A methionine, set in a strand amid arginines and lysines, was the most distinctive residue of this site. It belonged to the target, a HYDIN/VesB/CFA65-like Ig-like domain-containing protein from Syntrophorhabdaceae bacterium PtaU1.Bin034. All structures and binding effects described here were computed, and none was measured.

Target sequence, possibly a single domain: MLGKHTLAPHEKTSLTIIFNTAGLPGPFRKTATMGTKNPDQGELEVTIQGTVKEAPCAKIKATPRRIDLGGVSEGTAVRRKLTIANTGTLPLIITRIFMKSTGAAVHAASAQKPMTIAAGSEQTIECVITADRPKGQYQDAIMFESNAKNAPKGGYVIMVRNDGG

Starting binder, a nanobody: EVQLVESGGGVVQPGGSLRLSCVASRIVYSDDGMAWYRQTPGNQRDWLATIGDPEMTAYADSVKGRFTVSRDNAKNTVYLQMNSLRPEDTALYYCRDQDEDYWGQGTLVTVSS

Here is the predicted structure of the unmutated complex.
Amino acid sequence: MLGKHTLAPHEKTSLTIIFNTAGLPGPFRKTATMGTKNPDQGELEVTIQGTVKEAPCAKIKATPRRIDLGGVSEGTAVRRKLTIANTGTLPLIITRIFMKSTGAAVHAASAQKPMTIAAGSEQTIECVITADRPKGQYQDAIMFESNAKNAPKGGYVIMVRNDGG
Amino acid sequence: EVQLVESGGGVVQPGGSLRLSCVASRIVYSDDGMAWYRQTPGNQRDWLATIGDPEMTAYADSVKGRFTVSRDNAKNTVYLQMNSLRPEDTALYYCRDQDEDYWGQGTLVTVSS
Repeated sequence: MLGKHTLAPHEKTSLTIIFNTAGLPGPFRKTATMGTKNPDQGELEVTIQGTVKEAPCAKIKATPRRIDLGGVSEGTAVRRKLTIANTGTLPLIITRIFMKSTGAAVHAASAQKPMTIAAGSEQTIECVITADRPKGQYQDAIMFESNAKNAPKGGYVIMVRNDGG
Repeated sequence: EVQLVESGGGVVQPGGSLRLSCVASRIVYSDDGMAWYRQTPGNQRDWLATIGDPEMTAYADSVKGRFTVSRDNAKNTVYLQMNSLRPEDTALYYCRDQDEDYWGQGTLVTVSS
């Protein structure tokens, strides 16, 4: 943003450019163009370039990416295994693993007793999932609350169905 | 390296609609999910929707019923159809592959009267 839109002769102003580098490691190049009313210069171009280095962080990767409960009757609890990997360089700290539709925990991890996975390691857990709607109508997701950079605010999901496939 | 390019943002009045596109630069090996997020200044990115294969979808409560995620695998493209837009939907919108730690540059949506 320009500090002023109109300048007297020889007056100076500032230009503030905000570039969000989160999640964008590697080289970047951005150009901003400003129009002027100066008949000798119609447009001014400012280029910002450089390289964004990835900061140390925790990252989550869970498998399988989808779960089918096997066509069980509504209300049946089913056990399924998940393997949770930390593909980052800092400890992955998980404070909640839960069903999106109900908020019900599917694992004991909590803010008071979190699940911690060291960098480059993985852990297999067992989740208990109940289909709470008729077969074929059930679609839900398992979500994670964690410090994973790649999954802010529960954006990493494992899809869950009950189709019997 | 896979790059994702969001587009379709713009200025729209409350109640209006926009369709965002997310095009991958080459075939993405992860079939497990493409997700949409949005971000306002000074805040973390908020998850909005995820689409898996074959069209399993999940939505944040704040957008369920108003936003629809879809994909066209032949075009390596994921869409976000946004209806009934509100001023609070004003944000920079991002797509990403759920298993990768890189984000597109985003597309700006402004909802104002």

Numbering runs sequentially along each chain, without an antibody scheme. Every substitution was made in the binder, and each candidate was built on and compared with the best design so far.

## Candidate 1: positions 50 and 56

With p.Thr50Ser and p.Met56Phe in CDR2, predicted affinity fell. Thr50 had rested against target Val157 and Met159, which serine, a methyl group shorter, only grazed. Phe56 kept the methionine's contact with target Met159 and Arg161 but lost Arg66 and Val160. Either change may have loosened the fit, and neither was kept.

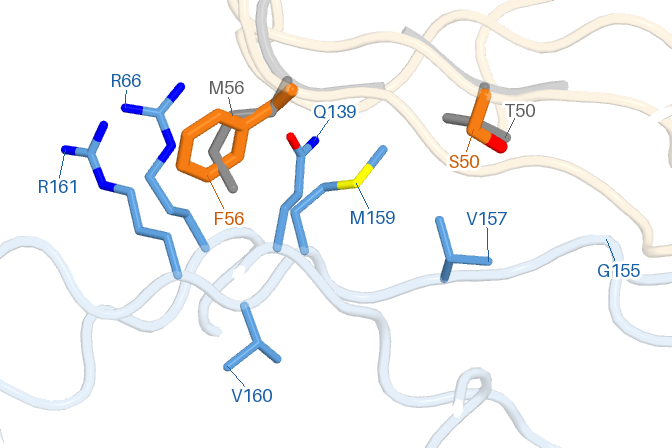
p.Met56Phe and p.Thr50Ser (old side chains gray, new orange) are shown with target residues in blue, including Val157, Met159 and Arg161. Dashes in these pictures mark polar contacts in a single prediction; a bond that most other predictions lack is treated as absent in the text.

## Candidate 2: positions 32, 52, 54 and 98

The combination of p.Asp32Glu, p.Gly52Tyr, p.Pro54Ile and p.Gln98Glu underperformed severely in silico. Asp32 in CDR1 had formed a salt bridge with target Arg65, and Gln98 in CDR3 a hydrogen bond to the backbone of target Val157. The candidate could not be docked reliably, leaving no new contacts to examine. Crowding by tyrosine in place of glycine was one possible cause. The set was discarded.

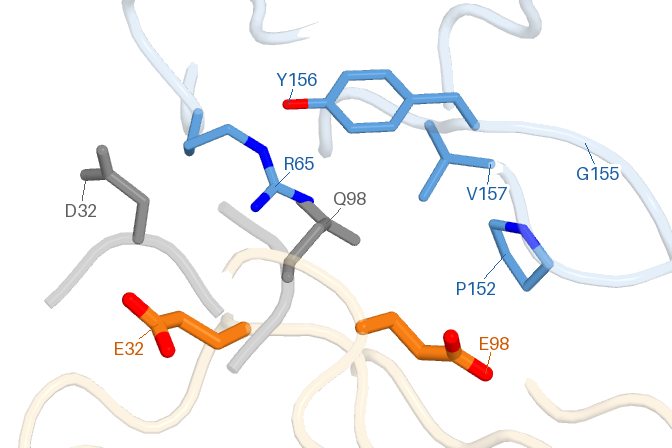
p.Gln98Glu and p.Asp32Glu appear with target Arg65, Tyr156 and Val157.

## Candidate 3: position 53

In CDR2, p.Asp53Asn was predicted to be neutral. The residue hydrogen-bonded to target Arg66 through its own backbone, which probably explained why the charge was dispensable. Framework Tyr37 lost its hydrogen bond to target Gly155 without evident cost. Aspartate stayed.

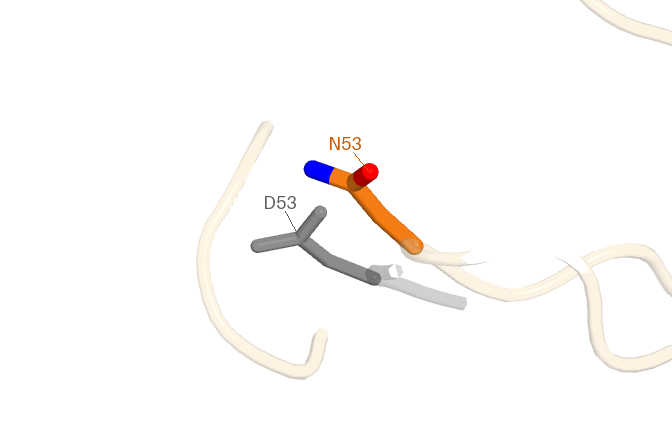
p.Asp53Asn is shown, with no target residue near enough to draw.

## Candidate 4: positions 57, 59, 100 and 102

Predicted affinity held level under p.Thr57Val, p.Tyr59Leu, p.Glu100Asp and p.Tyr102Ile. In CDR2, Val57 lost the backbone hydrogen bond to target Gln139, while Leu59 preserved the one to target Lys100. The CDR3 positions had no lasting contact before or after. These side chains seemed to matter little, and the starting design remained the best so far.

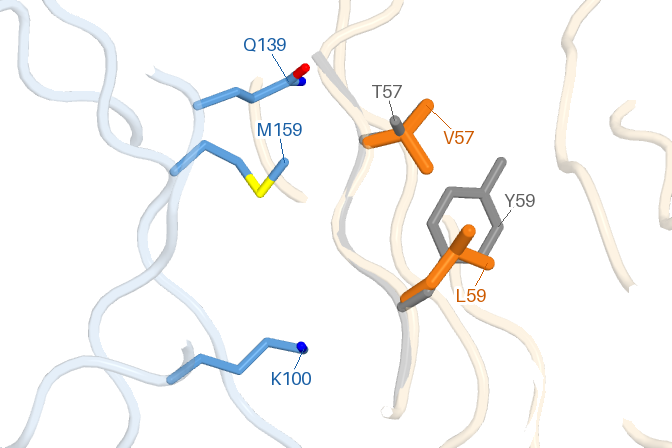
p.Thr57Val and p.Tyr59Leu are drawn with target Lys100, Gln139 and Met159.

## Candidate 5: positions 32, 52, 96 and 100

A candidate carrying p.Asp32Glu, p.Gly52Arg, p.Arg96Lys and p.Glu100Ala came out behind in the prediction. Glu32 lost the aspartate's hold on target Arg65. Arg52 reached target Met159 and the Val157 backbone but brought positive charge close to Arg65. In CDR3, Lys96 touched target Asn150 without the arginine's hydrogen bond, and Ala100 made no steady contact. Trading attraction for repulsion near Arg65 plausibly hurt, and all four were dropped.

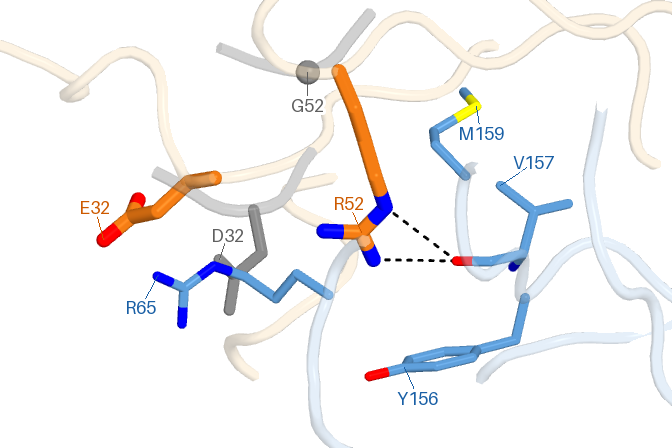
p.Gly52Arg and p.Asp32Glu are shown near target Arg65, Val157 and Met159.

## Candidate 6: positions 30 and 54

Together, p.Ser30Glu and p.Pro54Glu outperformed the starting design in silico. Pro54 in CDR2 had only brushed target Arg66, whereas glutamate formed salt bridges with Arg66 and Arg161. Binder Asp53 exchanged its backbone bond to Arg66 for a salt bridge, while Asp32 lost its salt bridge to target Arg65. Position 30 in CDR1 remained out of contact, making Glu54 the likelier contributor, although it was not tested alone. Both were carried forward.

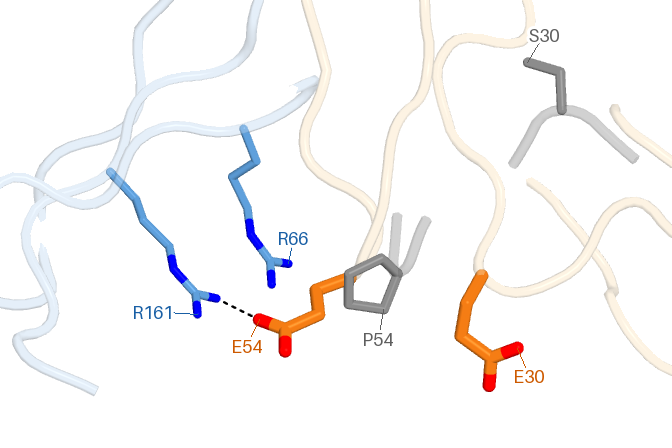
p.Pro54Glu and p.Ser30Glu appear with target Arg66 and Arg161.

## Candidate 7: positions 56 and 99

Predicted affinity fell sharply with p.Met56Leu and p.Asp99Gly. Asp99 in CDR3 had salt-bridged target Arg65, hydrogen-bonded to Tyr156 and leaned against Lys61, and glycine kept only a faint touch on Lys61. Branched Leu56 lost target Arg66 and Val160, and binder Glu54 lost its bridge to Arg66. Both loops thus appeared weakened, and the pair was rejected.

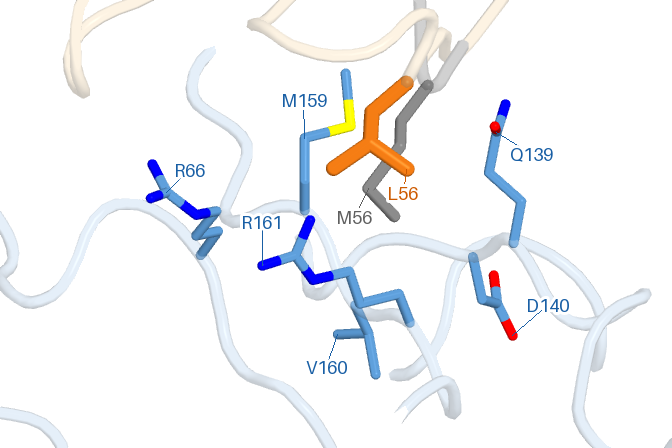
p.Met56Leu is drawn with target Arg66, Gln139, Met159, Val160 and Arg161.

## Candidate 8: position 99

On its own, p.Asp99Val was computed to be unfavorable. Valine could supply neither the salt bridge to target Arg65 nor the hydrogen bond to Tyr156, and it scarcely reached Lys61 and Tyr156. This isolated change suggested that the carboxylate mattered here, and Asp99 was retained.

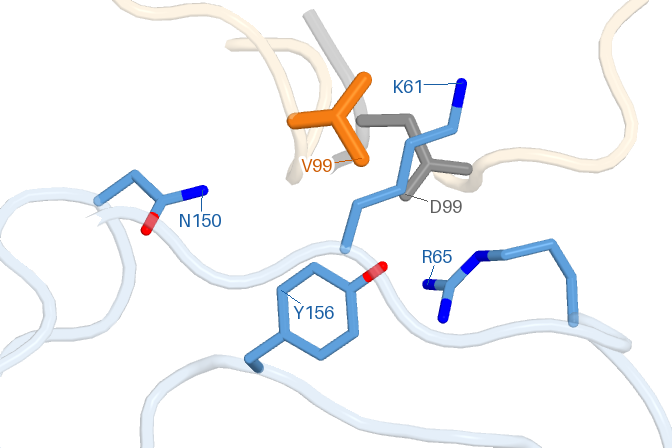
p.Asp99Val is shown with target Lys61, Arg65 and Tyr156.

## Candidate 9: positions 54 and 99

The pair p.Glu54Leu and p.Asp99Ile was predicted to be strongly deleterious. Leu54 gave up the salt bridges to target Arg66 and Arg161. Ile99 lay against target Arg65 but lost the aspartate's polar bonds. Hydrocarbon side chains apparently could not replace acids facing these arginines, and neither was adopted.

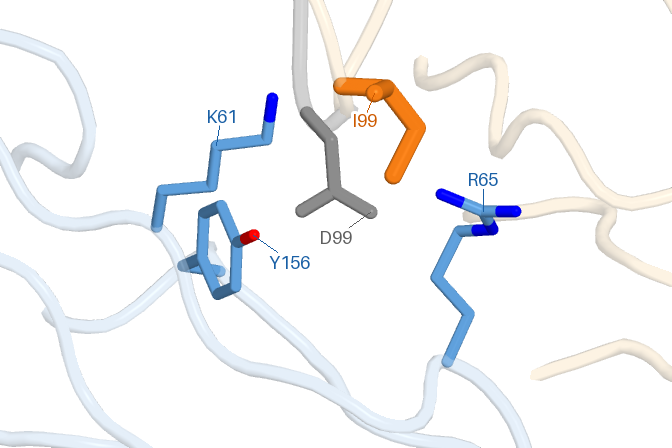
p.Asp99Ile appears with target Lys61, Arg65 and Tyr156.

## Candidate 10: positions 56 and 99

With p.Met56Leu and p.Asp99Glu, the design underperformed in silico. Glu99 preserved the bonds to target Arg65 and Tyr156 and added a salt bridge to Lys61. Leu56 lost target Arg66, Val160 and Arg161, and binder Glu54 again parted from Arg66. The setback was smaller than in candidate 7, so glutamate evidently served better than glycine at 99. Leucine was the likelier source of the remaining deficit. Both were dropped.

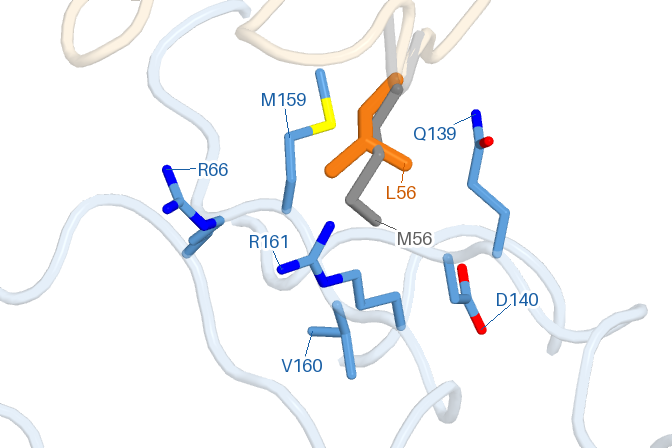
p.Met56Leu is shown among target Arg66, Gln139, Met159, Val160 and Arg161.

## Candidate 11: position 58

Predicted affinity rose with p.Ala58Val in CDR2. Alanine had reached only target Met159, while valine also met Lys100, Ala141 and Val157. Its extra methyl groups probably filled space over this largely nonpolar patch. Binder Asp32 also gained a salt bridge to target Arg66. This became the best design so far.

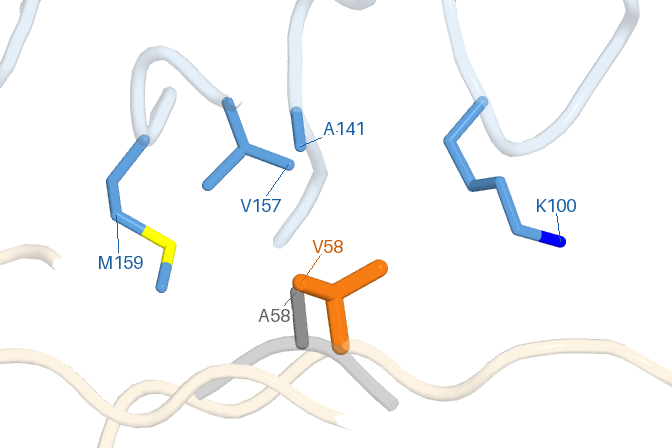
p.Ala58Val is drawn with target Lys100, Ala141, Val157 and Met159.

## Candidate 12: positions 33, 52, 55 and 100

The set p.Gly33Leu, p.Gly52Ser, p.Glu55Gly and p.Glu100Ser came out ahead in the prediction. Both original glycines had been at the margin of contact. Now Leu33 in CDR1 lay against target Arg65 and Met159, and Ser52 in CDR2 also met Met159. Gly55 and Ser100 made no lasting contact. Binder Asp31 took over the salt bridge to target Arg66 from Asp32 and gained a backbone bond to Arg65. Fuller burial of Met159 was a plausible explanation, though no substitution was isolated. All four were kept.

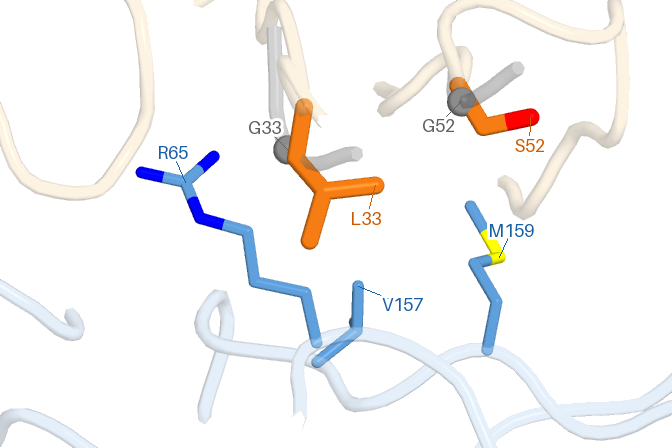
p.Gly33Leu and p.Gly52Ser appear with target Arg65, Val157 and Met159.

## Candidate 13: positions 53 and 101

Introducing p.Asp53Glu and p.Asp101Lys left predicted affinity essentially unchanged. Position 53 lost its salt bridge to target Arg66, and position 101 in CDR3 lost its bridge to target Lys59. The contacts did not explain this tolerance, although exposed ion pairs often contribute little. Both aspartates stayed.

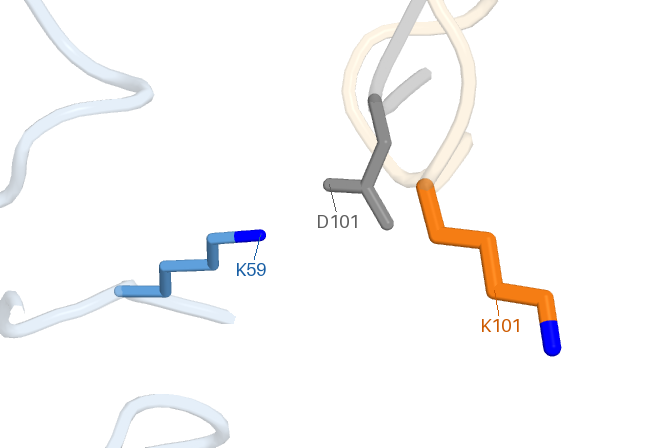
p.Asp101Lys is shown with target Lys59.

## Candidate 14: position 98

The single substitution p.Gln98Leu was predicted to be deleterious. Leucine still lay against target Tyr156 but could not reproduce the glutamine's hydrogen bond to the Val157 backbone. Binder Asp97 also lost a salt bridge to target Arg65, and Asp99 lost its packing against Tyr156. The amide may therefore have helped position CDR3, and glutamine was retained.

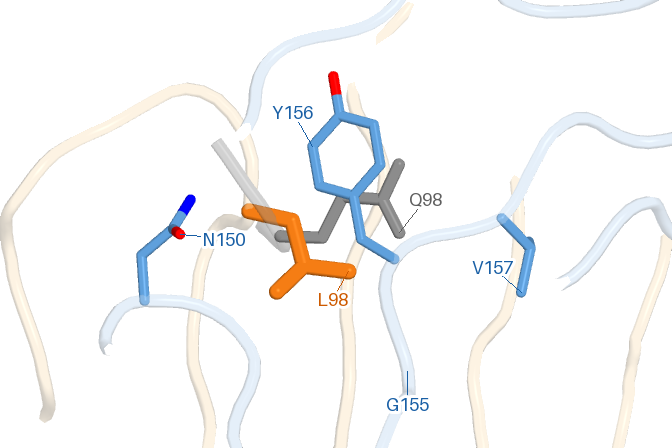
p.Gln98Leu is drawn with target Asn150, Gly155, Tyr156 and Val157.

## Candidate 15: positions 29, 34, 58 and 101

A candidate with p.Tyr29Pro, p.Met34Ile, p.Val58Ala and p.Asp101Pro came out level in the prediction. The CDR1 positions stayed clear of the target, and Pro101 lost the salt bridge to target Lys59. Ala58 again reached only target Met159. The contacts did not show why undoing the earlier gain cost so little, but the advantage of valine may have depended on the surrounding sequence. None was adopted.

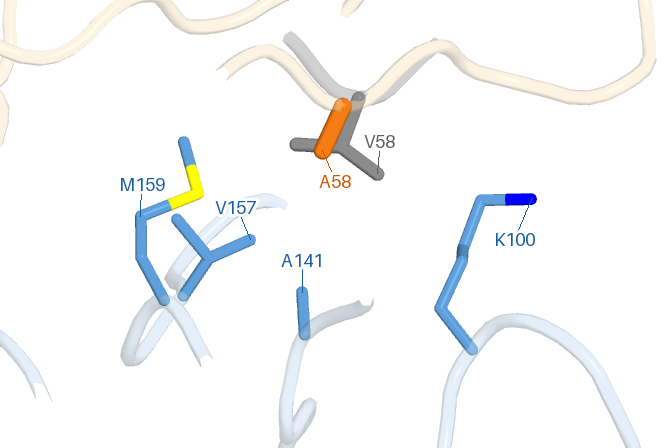
p.Val58Ala appears with target Lys100, Ala141, Val157 and Met159.

## Candidate 16: positions 54 and 102

Together, p.Glu54Asp and p.Tyr102Leu were computed to be neutral. The shorter acid still bridged target Arg66 and Arg161, and position 102 remained out of contact. Charge seemed more important than length at 54. The best design so far stood.

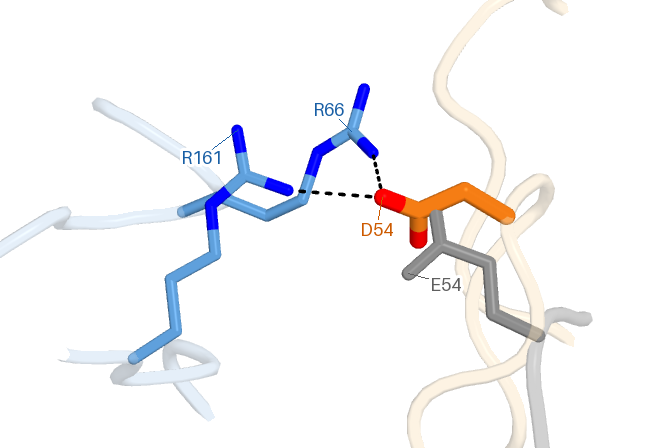
p.Glu54Asp is shown with target Arg66 and Arg161.

## Candidate 17: positions 57 and 101

Predicted affinity hardly moved with p.Thr57Leu and p.Asp101Tyr. Leu57 kept the backbone hydrogen bond to target Gln139, while Tyr101 only skimmed target Pro25 and Lys59. The lost Lys59 salt bridge again seemed dispensable, and hydrogen bonds from binder Tyr59 and Arg96 also disappeared without clear cost. Neither substitution was kept.

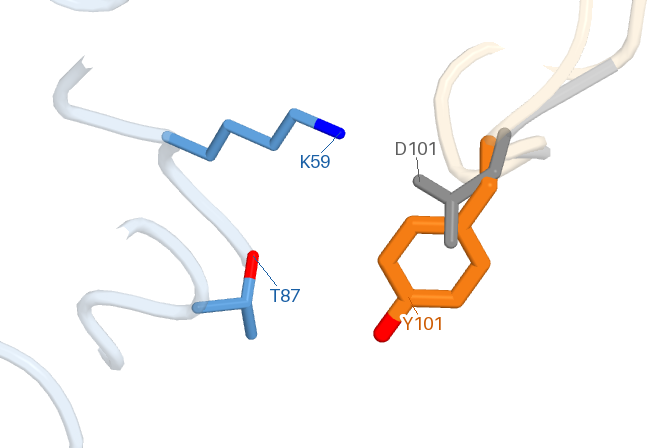
p.Asp101Tyr is drawn with target Lys59 and Thr87.

## Candidate 18: positions 33, 52, 57 and 102

The combination of p.Leu33Lys, p.Ser52Lys, p.Thr57Gln and p.Tyr102Lys came out far behind in the prediction, and no dependable complex emerged. Leu33 and Ser52 had both covered target Met159, so lysines there would have put positive charge over a nonpolar residue and near target Arg65. This seemed a likelier cause than the changes at 57 and 102, which had tolerated other residues. The set was discarded.

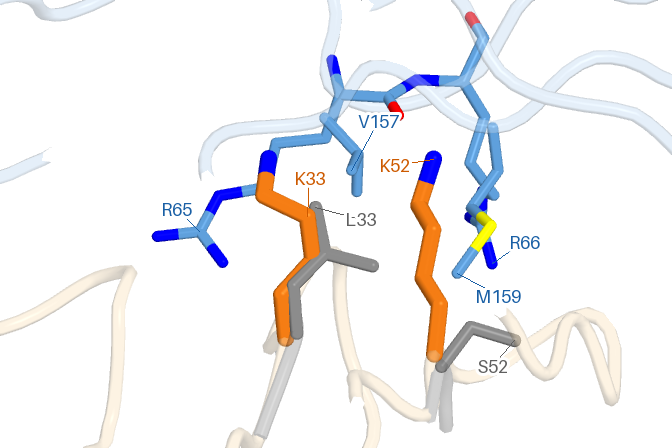
p.Leu33Lys and p.Ser52Lys are overlaid on the earlier design's pose, with target Arg65, Arg66, Val157 and Met159.

## The resulting design

Candidate 12 was the best overall. It far outperformed the start in silico, with a confidently modelled interface, and carried p.Ser30Glu, p.Gly33Leu, p.Gly52Ser, p.Pro54Glu, p.Glu55Gly, p.Ala58Val and p.Glu100Ser.

Final sequence: EVQLVESGGGVVQPGGSLRLSCVASRIVYEDDLMAWYRQTPGNQRDWLATISDEGMTVYADSVKGRFTVSRDNAKNTVYLQMNSLRPEDTALYYCRDQDSDYWGQGTLVTVSS

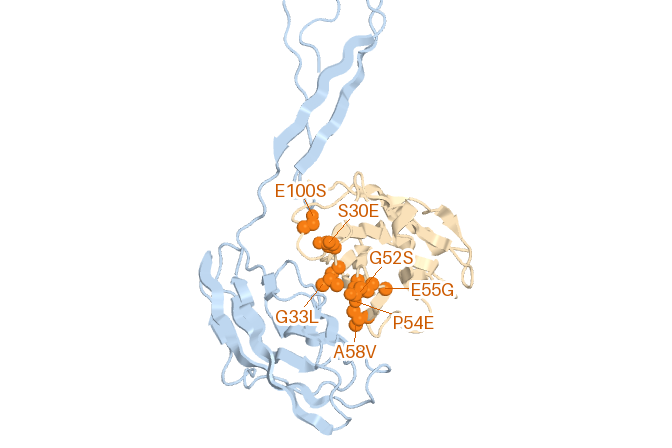
The final complex is shown with the target in pale blue, the binder in pale orange and side chains that differ from the start as orange spheres.

## What the predictions favored

The predictions favored close packing over target Met159 and Val157. Binder Leu33, Thr50, Ser52, flexible Met56 and Val58 supplied it, although alanine at 58 was tolerated in one later combination.

Around that patch, they favored acids facing the target's arginines: glutamate or aspartate at binder position 54 for Arg66 and Arg161, and aspartate at 99 for Arg65 and nearby Tyr156. Binder Gln98 was preferred to leucine, probably for its hydrogen bond to the target's Val157 backbone. Binder positions 53, 57, 59, 100, 101 and 102 appeared permissive.

The predictions argued against nonpolar residues at binder positions 98 and 99. With less certainty, since these changes came only in combinations, they also disfavored nonpolar residues at 54, leucine or phenylalanine at 56, large side chains at 52, and positive charge at 33 or 52 beside target Arg65.